# Substitutions in a minibinder against an Acidobacteriota receiver domain

The target is a cyclic-phosphate processing Receiver domain-containing protein from Acidobacteriota, possibly one domain of it: MTERILIVEDDEGRCNWFRAQLLNYELDITCDVTEAICWLKERDYRVIFLDHDLVTEQYEATDFDDERTGYAVAQWLAAHPEYQREAEIVIHSLNYPGAERMLRVLQESGRQARHIPFTTLMMDPPL

The starting binder has 64 residues: LSRRWSEEEFRRAAEKVADWLLEQYPDASEEELIEKLDYEMSAEQPGYGVDEIARERYREFRRR

Co-folded model of the target and the binder:
């Protein structure tokens, strides 16, 4: 049985990195919050990798639309504990304030969540 | 949340990230590599410079 991993990320270079590192898994990769949540309702994941910043424009401006960042996915998971009960959640964002918000909401809901910045993943690959 | 890297650990990571960036963006200019590397490394330990590392890895990549 091949395990699944969800990767919420908008950077193609990072997506290529995940594909190269996780060859033995089925990978679902998206930068779209709605699609991520749809898959979370339909599929079981061993690990869920969440970035915070999902569009280039959000890196350059104050982000007032939490509904289009990885925070929205984290918030949904926290609000729906019946889904993905055994999944580990890895926040790989380099946006430390955003990662702290995501980590807090997930851990307060009882989820297995860690912040592992992407550069740390590259130096010590998971799985 | 954050992990502290020694200067040697930072250099090693920055070199690996720079090589990876060049593989993903082989047409990047030296300045584009510096910008991308600075972005990737800044959140880990802001304040360490990446310019010299990026230039060294760029020259090595172009020698191929």
């Amino acid at each position: 049985m091949t395990e699944r991993i969800l990767i919420v990320e908008d950077d193609e270079g990072r997506c290529n990195w995940f594909r190269a590192q996780l060859l033995n898994y089925e990978l679902d990769i998206t930068c779209d919050v709605t699609e991520a949540i749809c898959w979370l309702k339909e599929r079981d994941y061993r690990v869920i990798f969440l970035d915070h910043d999902l569009v280039t424009e959000q890196y350059e401006a104050t982000d007032f639309d939490d509904e289009r960042t990885g925070y929205a996915v984290a918030q949904w998971l926290a609000a729906h504990p019946e889904y993905q009960r055994e999944a580990e959640i890895v926040i790989h964002s380099l946006n430390y304030p955003g990662a702290e918000r995501m980590l807090r909401v997930l851990q307060e809901s009882g989820r297995q969540a860690r912040h592992i910045p992407f550069t740390t993943l590259m130096m010590d690959p998971p799985l | 949340l954050s992990r502290r890297w020694s200067e040697e650990e930072f250099r090693r990571a920055a070199e690996k990230v720079a090589d990876w960036l060049l593989e993903q963006y082989p047409d990047a200019s030296e300045e584009e590599l510096i910008e991308k590397l600075d972005y990737e490394m800044s959140a880990e330990q802001p304040g360490y410079g990446v310019d010299e590392i990026a230039r060294e890895r760029y020259r090595e990549f172009r020698r191929r």

The site comprises target residues G13, R14, N16, W17, Y96, F118, T119, T120, M122 and M123 in helices, and D11, L94 and D124 in loops. The binder meets it with two helices and nearby loops. All structures and effects of substitutions described here are inferred by computation, not measured. Each round modifies the baseline, the best design so far.

## Round 1: L1R/A13S/V17A/Y25R

Following L1R/A13S/V17A/Y25R, the complex is predicted to be far less stable. In the starting binder, A13 and V17 of helix 1 rest against target M123 and M122, loop residue Y25 hydrogen-bonds to target D11, and L1 has no steady partner. The variant cannot be placed reliably on the target. Reduced hydrophobic contact with the methionines may contribute, but no substitution can be singled out. The starting design remains the baseline.

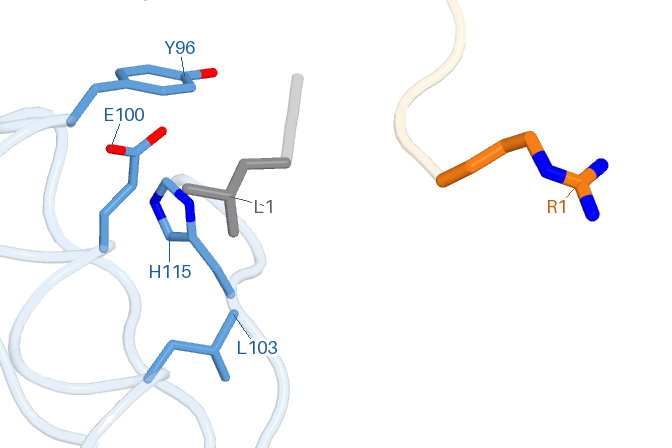
L1R near target Y96, E100, L103 and H115, with the variant laid onto the earlier pose; the old side chain is gray, the new one orange and target residues blue. Throughout, dashed lines are the polar contacts of just the one model drawn; the discussion ignores those that don't recur across predictions.

## Round 2: E40Y

With E40Y in place, the binder is expected to bind far better. The glutamate in helix 2 forms a salt bridge with target R14. Tyrosine hydrogen-bonds to the same arginine and also lies against target L94 and T119, so it probably gains by burying nonpolar surface while keeping a polar partner. Binder E44 picks up a hydrogen bond to target Y96, while binder W5 and A43 lose contact with target T119 and Y96, respectively. E40Y enters the baseline.

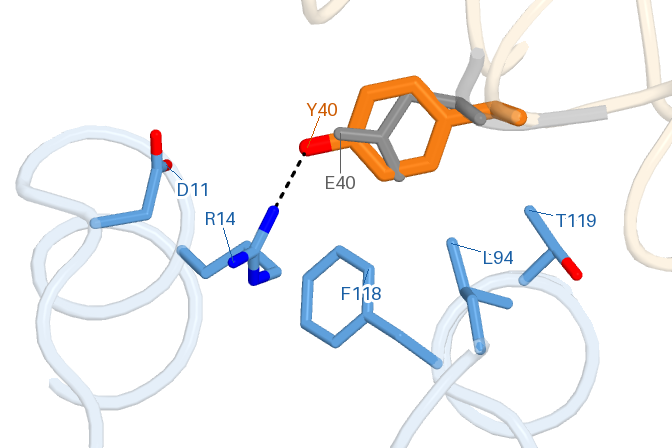
E40Y with target D11, R14, L94, F118 and T119.

## Round 3: Q24P

Q24P reduces predicted binding. The glutamine in helix 1 lies against target G13 and hydrogen-bonds to target N16, whereas proline keeps no steady contact. Proline lacks a side-chain amide and may also distort the helix. The baseline keeps Q24.

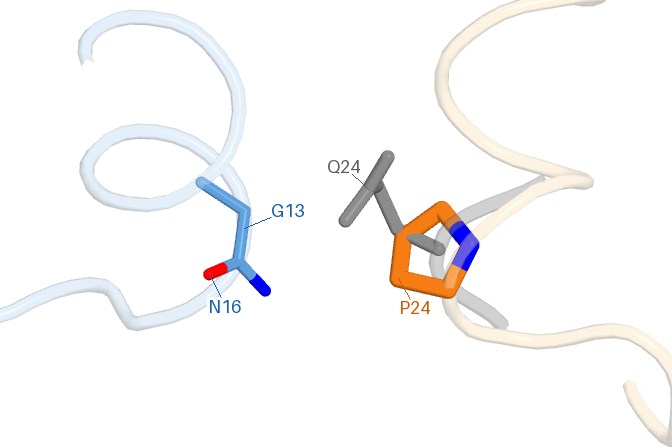
Q24P with target G13 and N16.

## Round 4: Y40L

Modelled binding deteriorates sharply after Y40L. Leucine cannot hydrogen-bond to target R14 and only grazes target L94 and T119. Binder W5 regains target T119, and binder L1 loses a contact it has in the baseline with target Y96. Hydrophobicity alone seems insufficient at position 40, which probably needs tyrosine's reach and polar tip. Y40 stays.

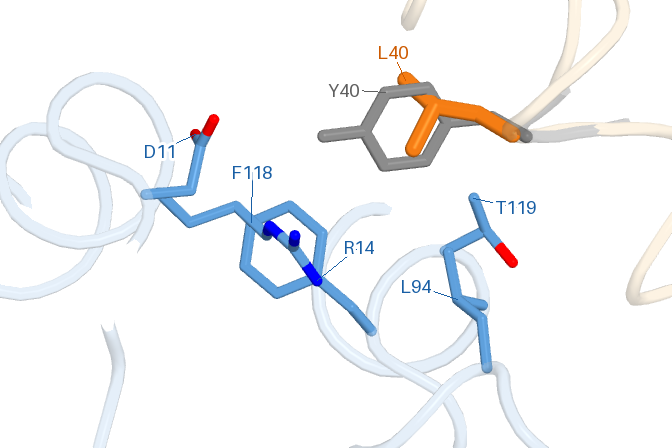
Y40L with target D11, R14, L94, F118 and T119.

## Round 5: S2N/A13L/Y40L/E44Q

The S2N/A13L/Y40L/E44Q variant is predicted to bind far less tightly than the baseline. No dependable arrangement emerges for the complex. In the baseline, binder S2 brushes target P117 and T120, A13 meets target M123, and loop residue E44 hydrogen-bonds to target Y96 and T119. Y40L is very costly on its own, so the result says little about the other substitutions. None is kept.

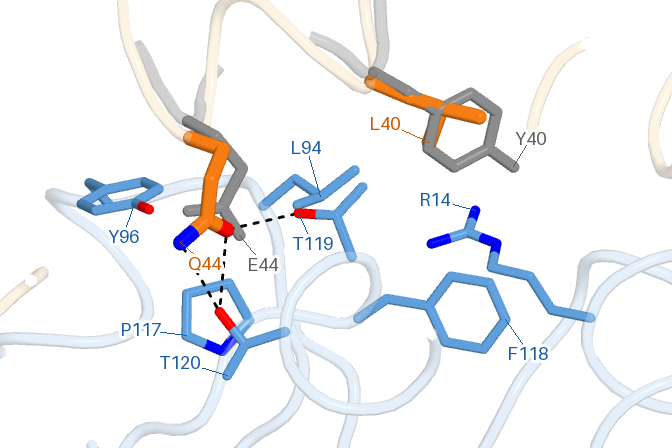
E44Q and Y40L with target R14, L94, Y96 and P117 through T120.

## Round 6: Y40E/A43G/E44Y/G47Y

Y40E/A43G/E44Y/G47Y weakens the computed interaction. Binder E40 restores the salt bridge to target R14 and makes a backbone hydrogen bond to target T119, but gives up the ring's packing. In the following loop, G43 loses alanine's contact with target L94, Y44 lies on target T119 and hydrogen-bonds to target T120, and Y47 finds no steady partner. Given round 2, losing Y40 is a likely cause, though it is not isolated here. The baseline stands.

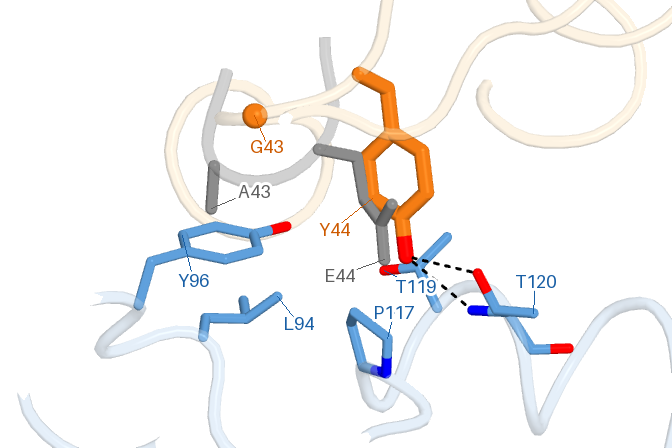
E44Y and A43G with target L94, Y96, P117, T119 and T120.

## Round 7: E44D

Following E44D, the modelled complex is about equally stable. The shorter aspartate keeps the hydrogen bonds to target Y96 and T119 but loses the packing against target P117 and T119, while binder Y40 gains contact with target F118. Glutamate's extra length appears unnecessary, but shortening it brings no clear gain, and E44 stays.

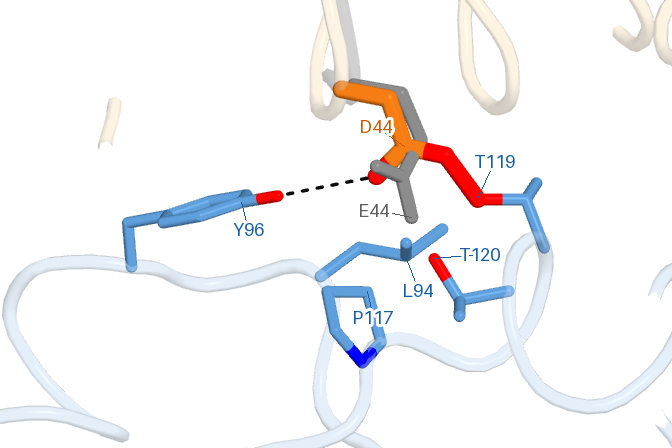
E44D with target L94, Y96, P117, T119 and T120.

## Round 8: L1I

With L1I, the binder is expected to bind about as well as before. The N-terminal leucine rests on target Y96, and isoleucine has no lasting contact. A chain end is often mobile, which may explain why this contact counts for little. L1I is not adopted.

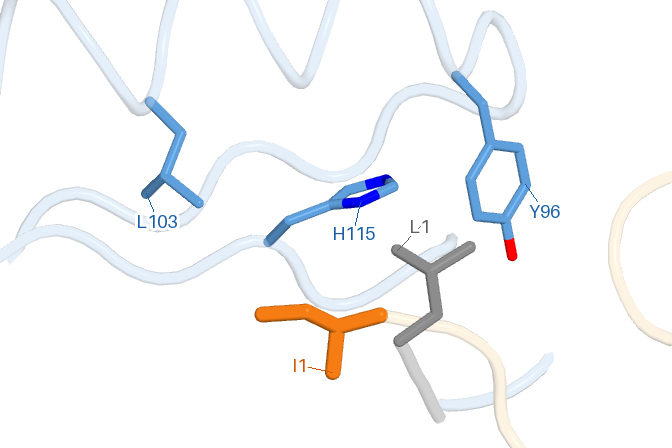
L1I with target Y96, L103 and H115.

## Round 9: L1Q/R3E/E9R/A43G

L1Q/R3E/E9R/A43G improves predicted binding. Binder E9 in helix 1 has no steady partner, but R9 forms a salt bridge with target D124, replacing like charges with opposite ones. Binder Q1 loses target Y96, and position 3 stays out of contact. Binder G43 gives up target L94 and only skims target Y96.

Binder Y40 also shifts, trading packing on target T119 for a backbone hydrogen bond to it and settling against target R14 and F118. Binder K16 loses its packing on target M123, and E44 its hydrogen bond to target Y96. The salt bridge and the reseated tyrosine are both plausible sources of the gain, but their effects cannot be separated. All four substitutions enter the baseline.

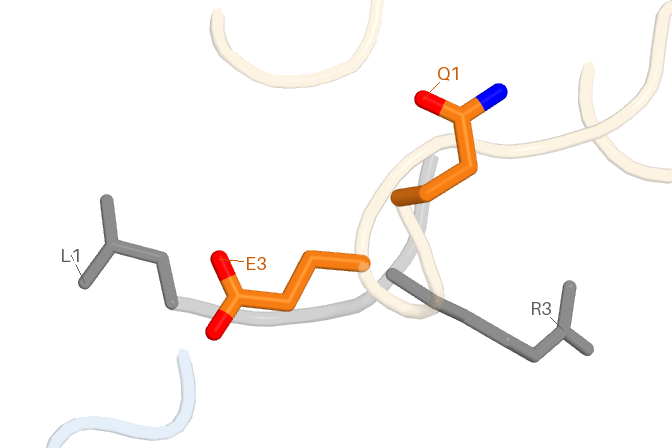
L1Q and R3E, with the old binder laid onto the new pose and no target residue close enough to be drawn.

## Round 10: G43I

Computed binding declines after G43I. Isoleucine packs against target L94 and Y96, and binder E44 recovers its hydrogen bond to target Y96. However, binder Y40 returns to packing on target T119, losing its backbone hydrogen bond there and its packing on target R14 and F118. The branched side chain may gain its own contacts at the expense of a more valuable neighbor. G43 stays.

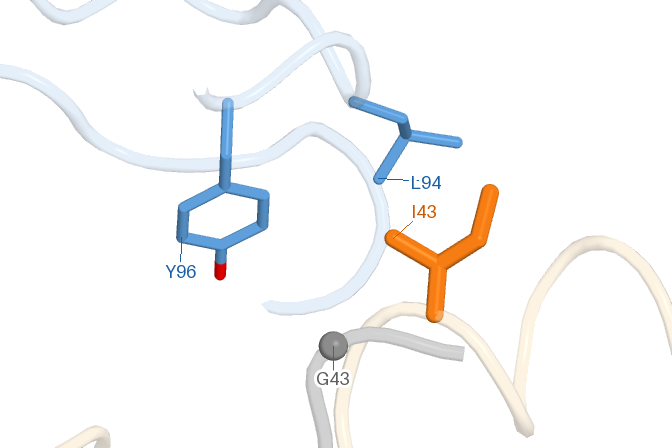
G43I with target L94 and Y96.

## Round 11: W5R/R9L/Y40V/G43W

The W5R/R9L/Y40V/G43W variant is expected to bind much less tightly, and its position on the target is uncertain. It removes the binder's W5, a loop residue lying across target T119, T120 and M123, along with the R9 salt bridge and the Y40 ring. It also adds bulk at position 43. Any of these could contribute, and the baseline is unchanged.

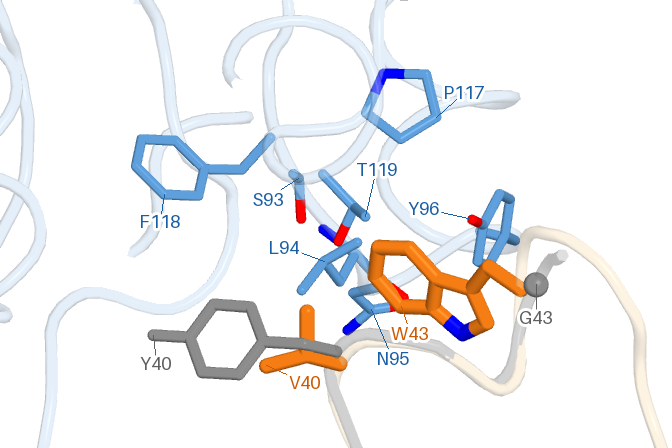
Y40V and G43W near target L94, Y96, F118 and T119, with the variant laid onto the earlier pose.

## Round 12: A13V/W20E/Y39L/M41H

A13V/W20E/Y39L/M41H greatly weakens the predicted interaction, leaving no credible binding arrangement. In the baseline, binder W20 of helix 1 nestles among target G13, R14, W17, F118 and M122, a largely nonpolar patch that should suit glutamate poorly. The variant also alters binder A13 at target M123, Y39 at target L94 and M41 near target T119, so W20E is only a suspect. None is carried forward.

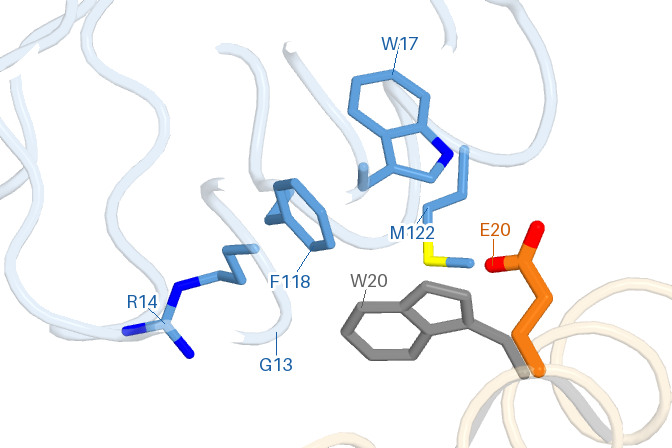
W20E near target G13, R14, W17, F118 and M122, with the variant laid onto the earlier pose.

## Round 13: E44P

Following E44P, predicted stability is about the same. Binder E44 now makes only glancing contact with target Y96 and T120. Proline sits against target Y96, and the backbone of binder S42 gains a hydrogen bond to that residue. This loop position evidently needs no charge in the present baseline, but the new contacts bring no clear benefit. E44 is retained.

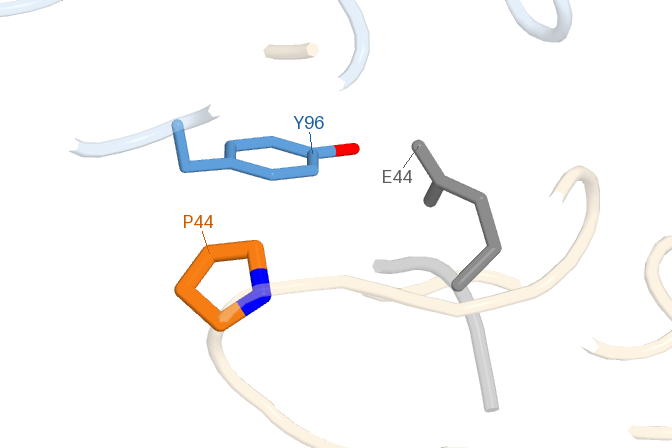
E44P with target Y96, with the old binder laid onto the new pose.

## Round 14: A13R/K16R/Q24M/E44P

With A13R/K16R/Q24M/E44P, the binder is expected to bind worse. Binder R13 keeps target M123 and adds a hydrogen bond to target T119. Binder R16 preserves lysine's hydrogen bond to the backbone of target M122, and P44 again meets target Y96. Binder M24 still covers target G13 but cannot replace the amide's bond to target N16.

The salt bridge from binder R9 to target D124 disappears, as do binder Y40's packing on target R14 and backbone bond to target T119. E44P is neutral alone, which points toward the helix 1 substitutions without distinguishing among them. The baseline holds.

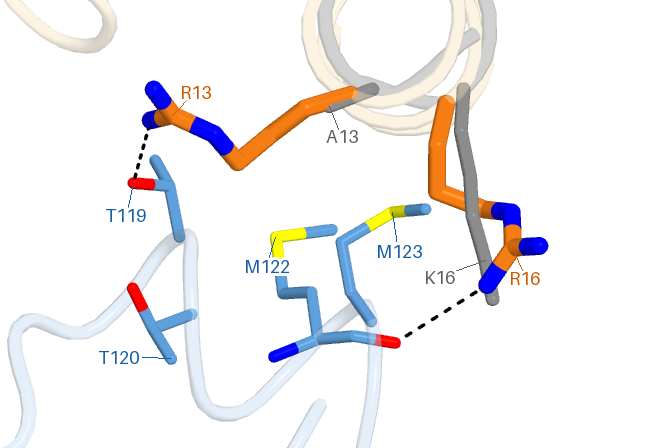
A13R and K16R with target T119, T120, M122 and M123.

## Round 15: W20Q

W20Q greatly reduces predicted binding, and the binder no longer takes up a well-defined position. Glutamine is smaller and more polar than tryptophan and probably cannot cover the patch around target W17, F118 and M122. This single substitution marks W20 as a likely anchor and supports the suspicion from round 12. W20 stays.

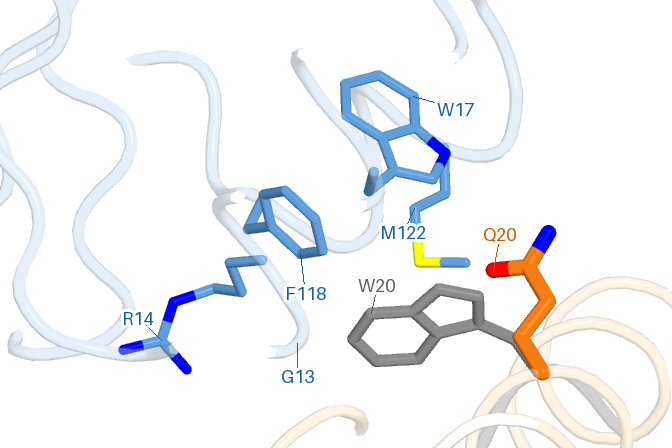
W20Q near target G13, R14, W17, F118 and M122, with the variant laid onto the earlier pose.

## Round 16: M41Q

Modelled binding remains comparable after M41Q. At this helix 2 position, methionine and glutamine both make only slight contact with target T119, and binder E44 gains a hydrogen bond to target T120. A flexible side chain of similar size seems acceptable even when polar. The baseline keeps M41.

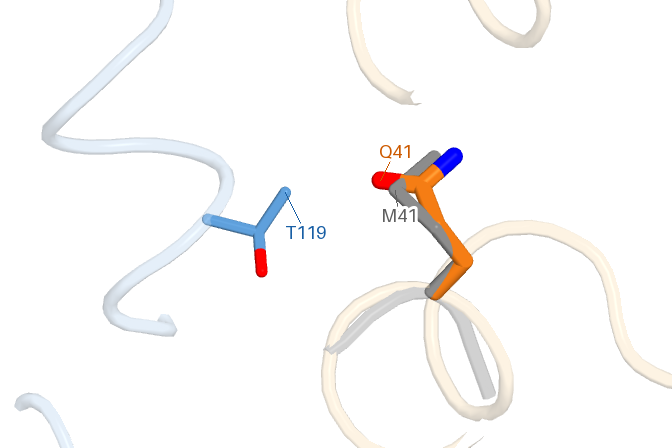
M41Q with target T119.

## Round 17: Q24N

The Q24N variant is predicted to bind about as tightly as the baseline. Asparagine preserves both the contact with target G13 and the hydrogen bond to target N16. Binder Y40 loses its packing on target R14 at no evident cost. Together with the proline and methionine variants, this suggests that an amide matters more than its exact length. Q24 stays.

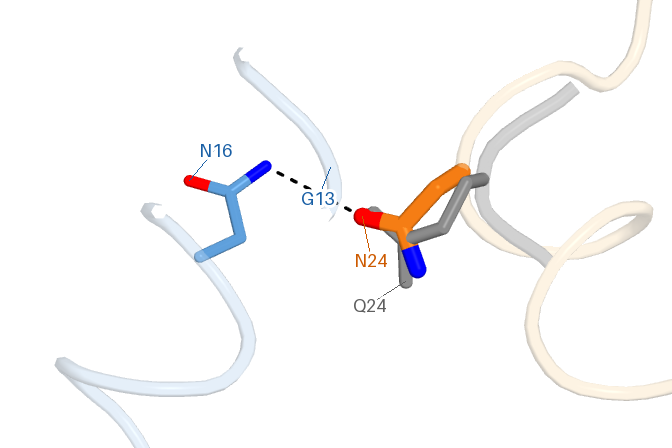
Q24N with target G13 and N16.

## Round 18: M41Y

M41Y severely weakens the computed interaction, and no reliable complex results. Methionine's marginal contact with target T119 does not explain so large an effect. Since glutamine is tolerated, the rigid ring may crowd the interface or disturb the binder's own packing. M41 is retained.

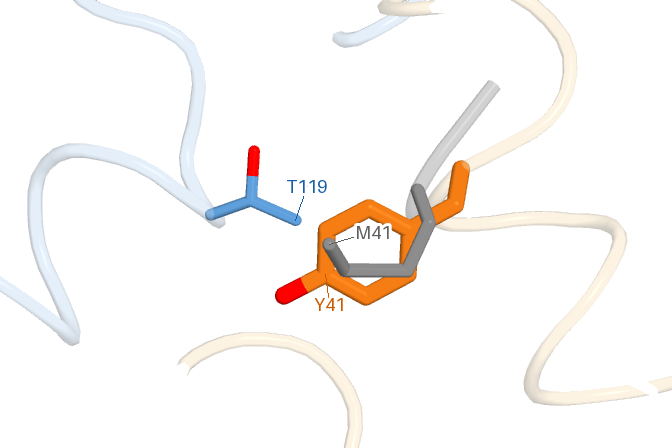
M41Y with target T119.

## The final design

The best design is the baseline from round 9, carrying L1Q/R3E/E9R/E40Y/A43G. It is predicted to bind far better than the starting design, with a confidently modelled interface.

Its sequence is: QSERWSEERFRRAAEKVADWLLEQYPDASEEELIEKLDYYMSGEQPGYGVDEIARERYREFRRR

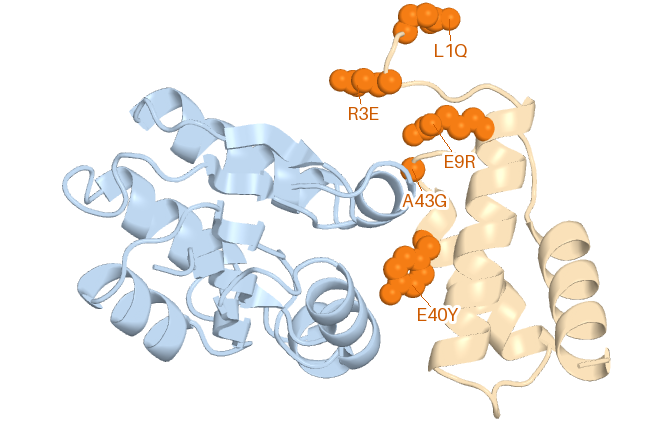
The whole final complex, with the target pale blue, the binder pale orange and side chains that differ from the start as orange spheres.

## What this target wants from a binder

The predictions favor an interface built on two aromatic binder residues. W20 covers the patch formed by target G13, R14, W17, F118 and M122. Y40 combines a ring against target L94 and F118 with a hydrogen bond to target R14, and neither leucine nor glutamate matches it.

Around these, the predictions favor an amide at binder position 24 for target N16 and a small residue at position 43. Arginine at position 9 complements target D124, although its benefit appears only in combination. Binder W5 and A13 pack on target M123, K16 bonds to the backbone of target M122, and Y39 meets target L94, but none of these is tested alone. Positions 1 and 44 tolerate the single substitutions tried.

The changes to avoid, on these predictions, are replacing either aromatic anchor, placing proline at position 24, and adding bulk at positions 41 or 43. Extra contacts are not enough to raise predicted binding, especially when they unsettle Y40.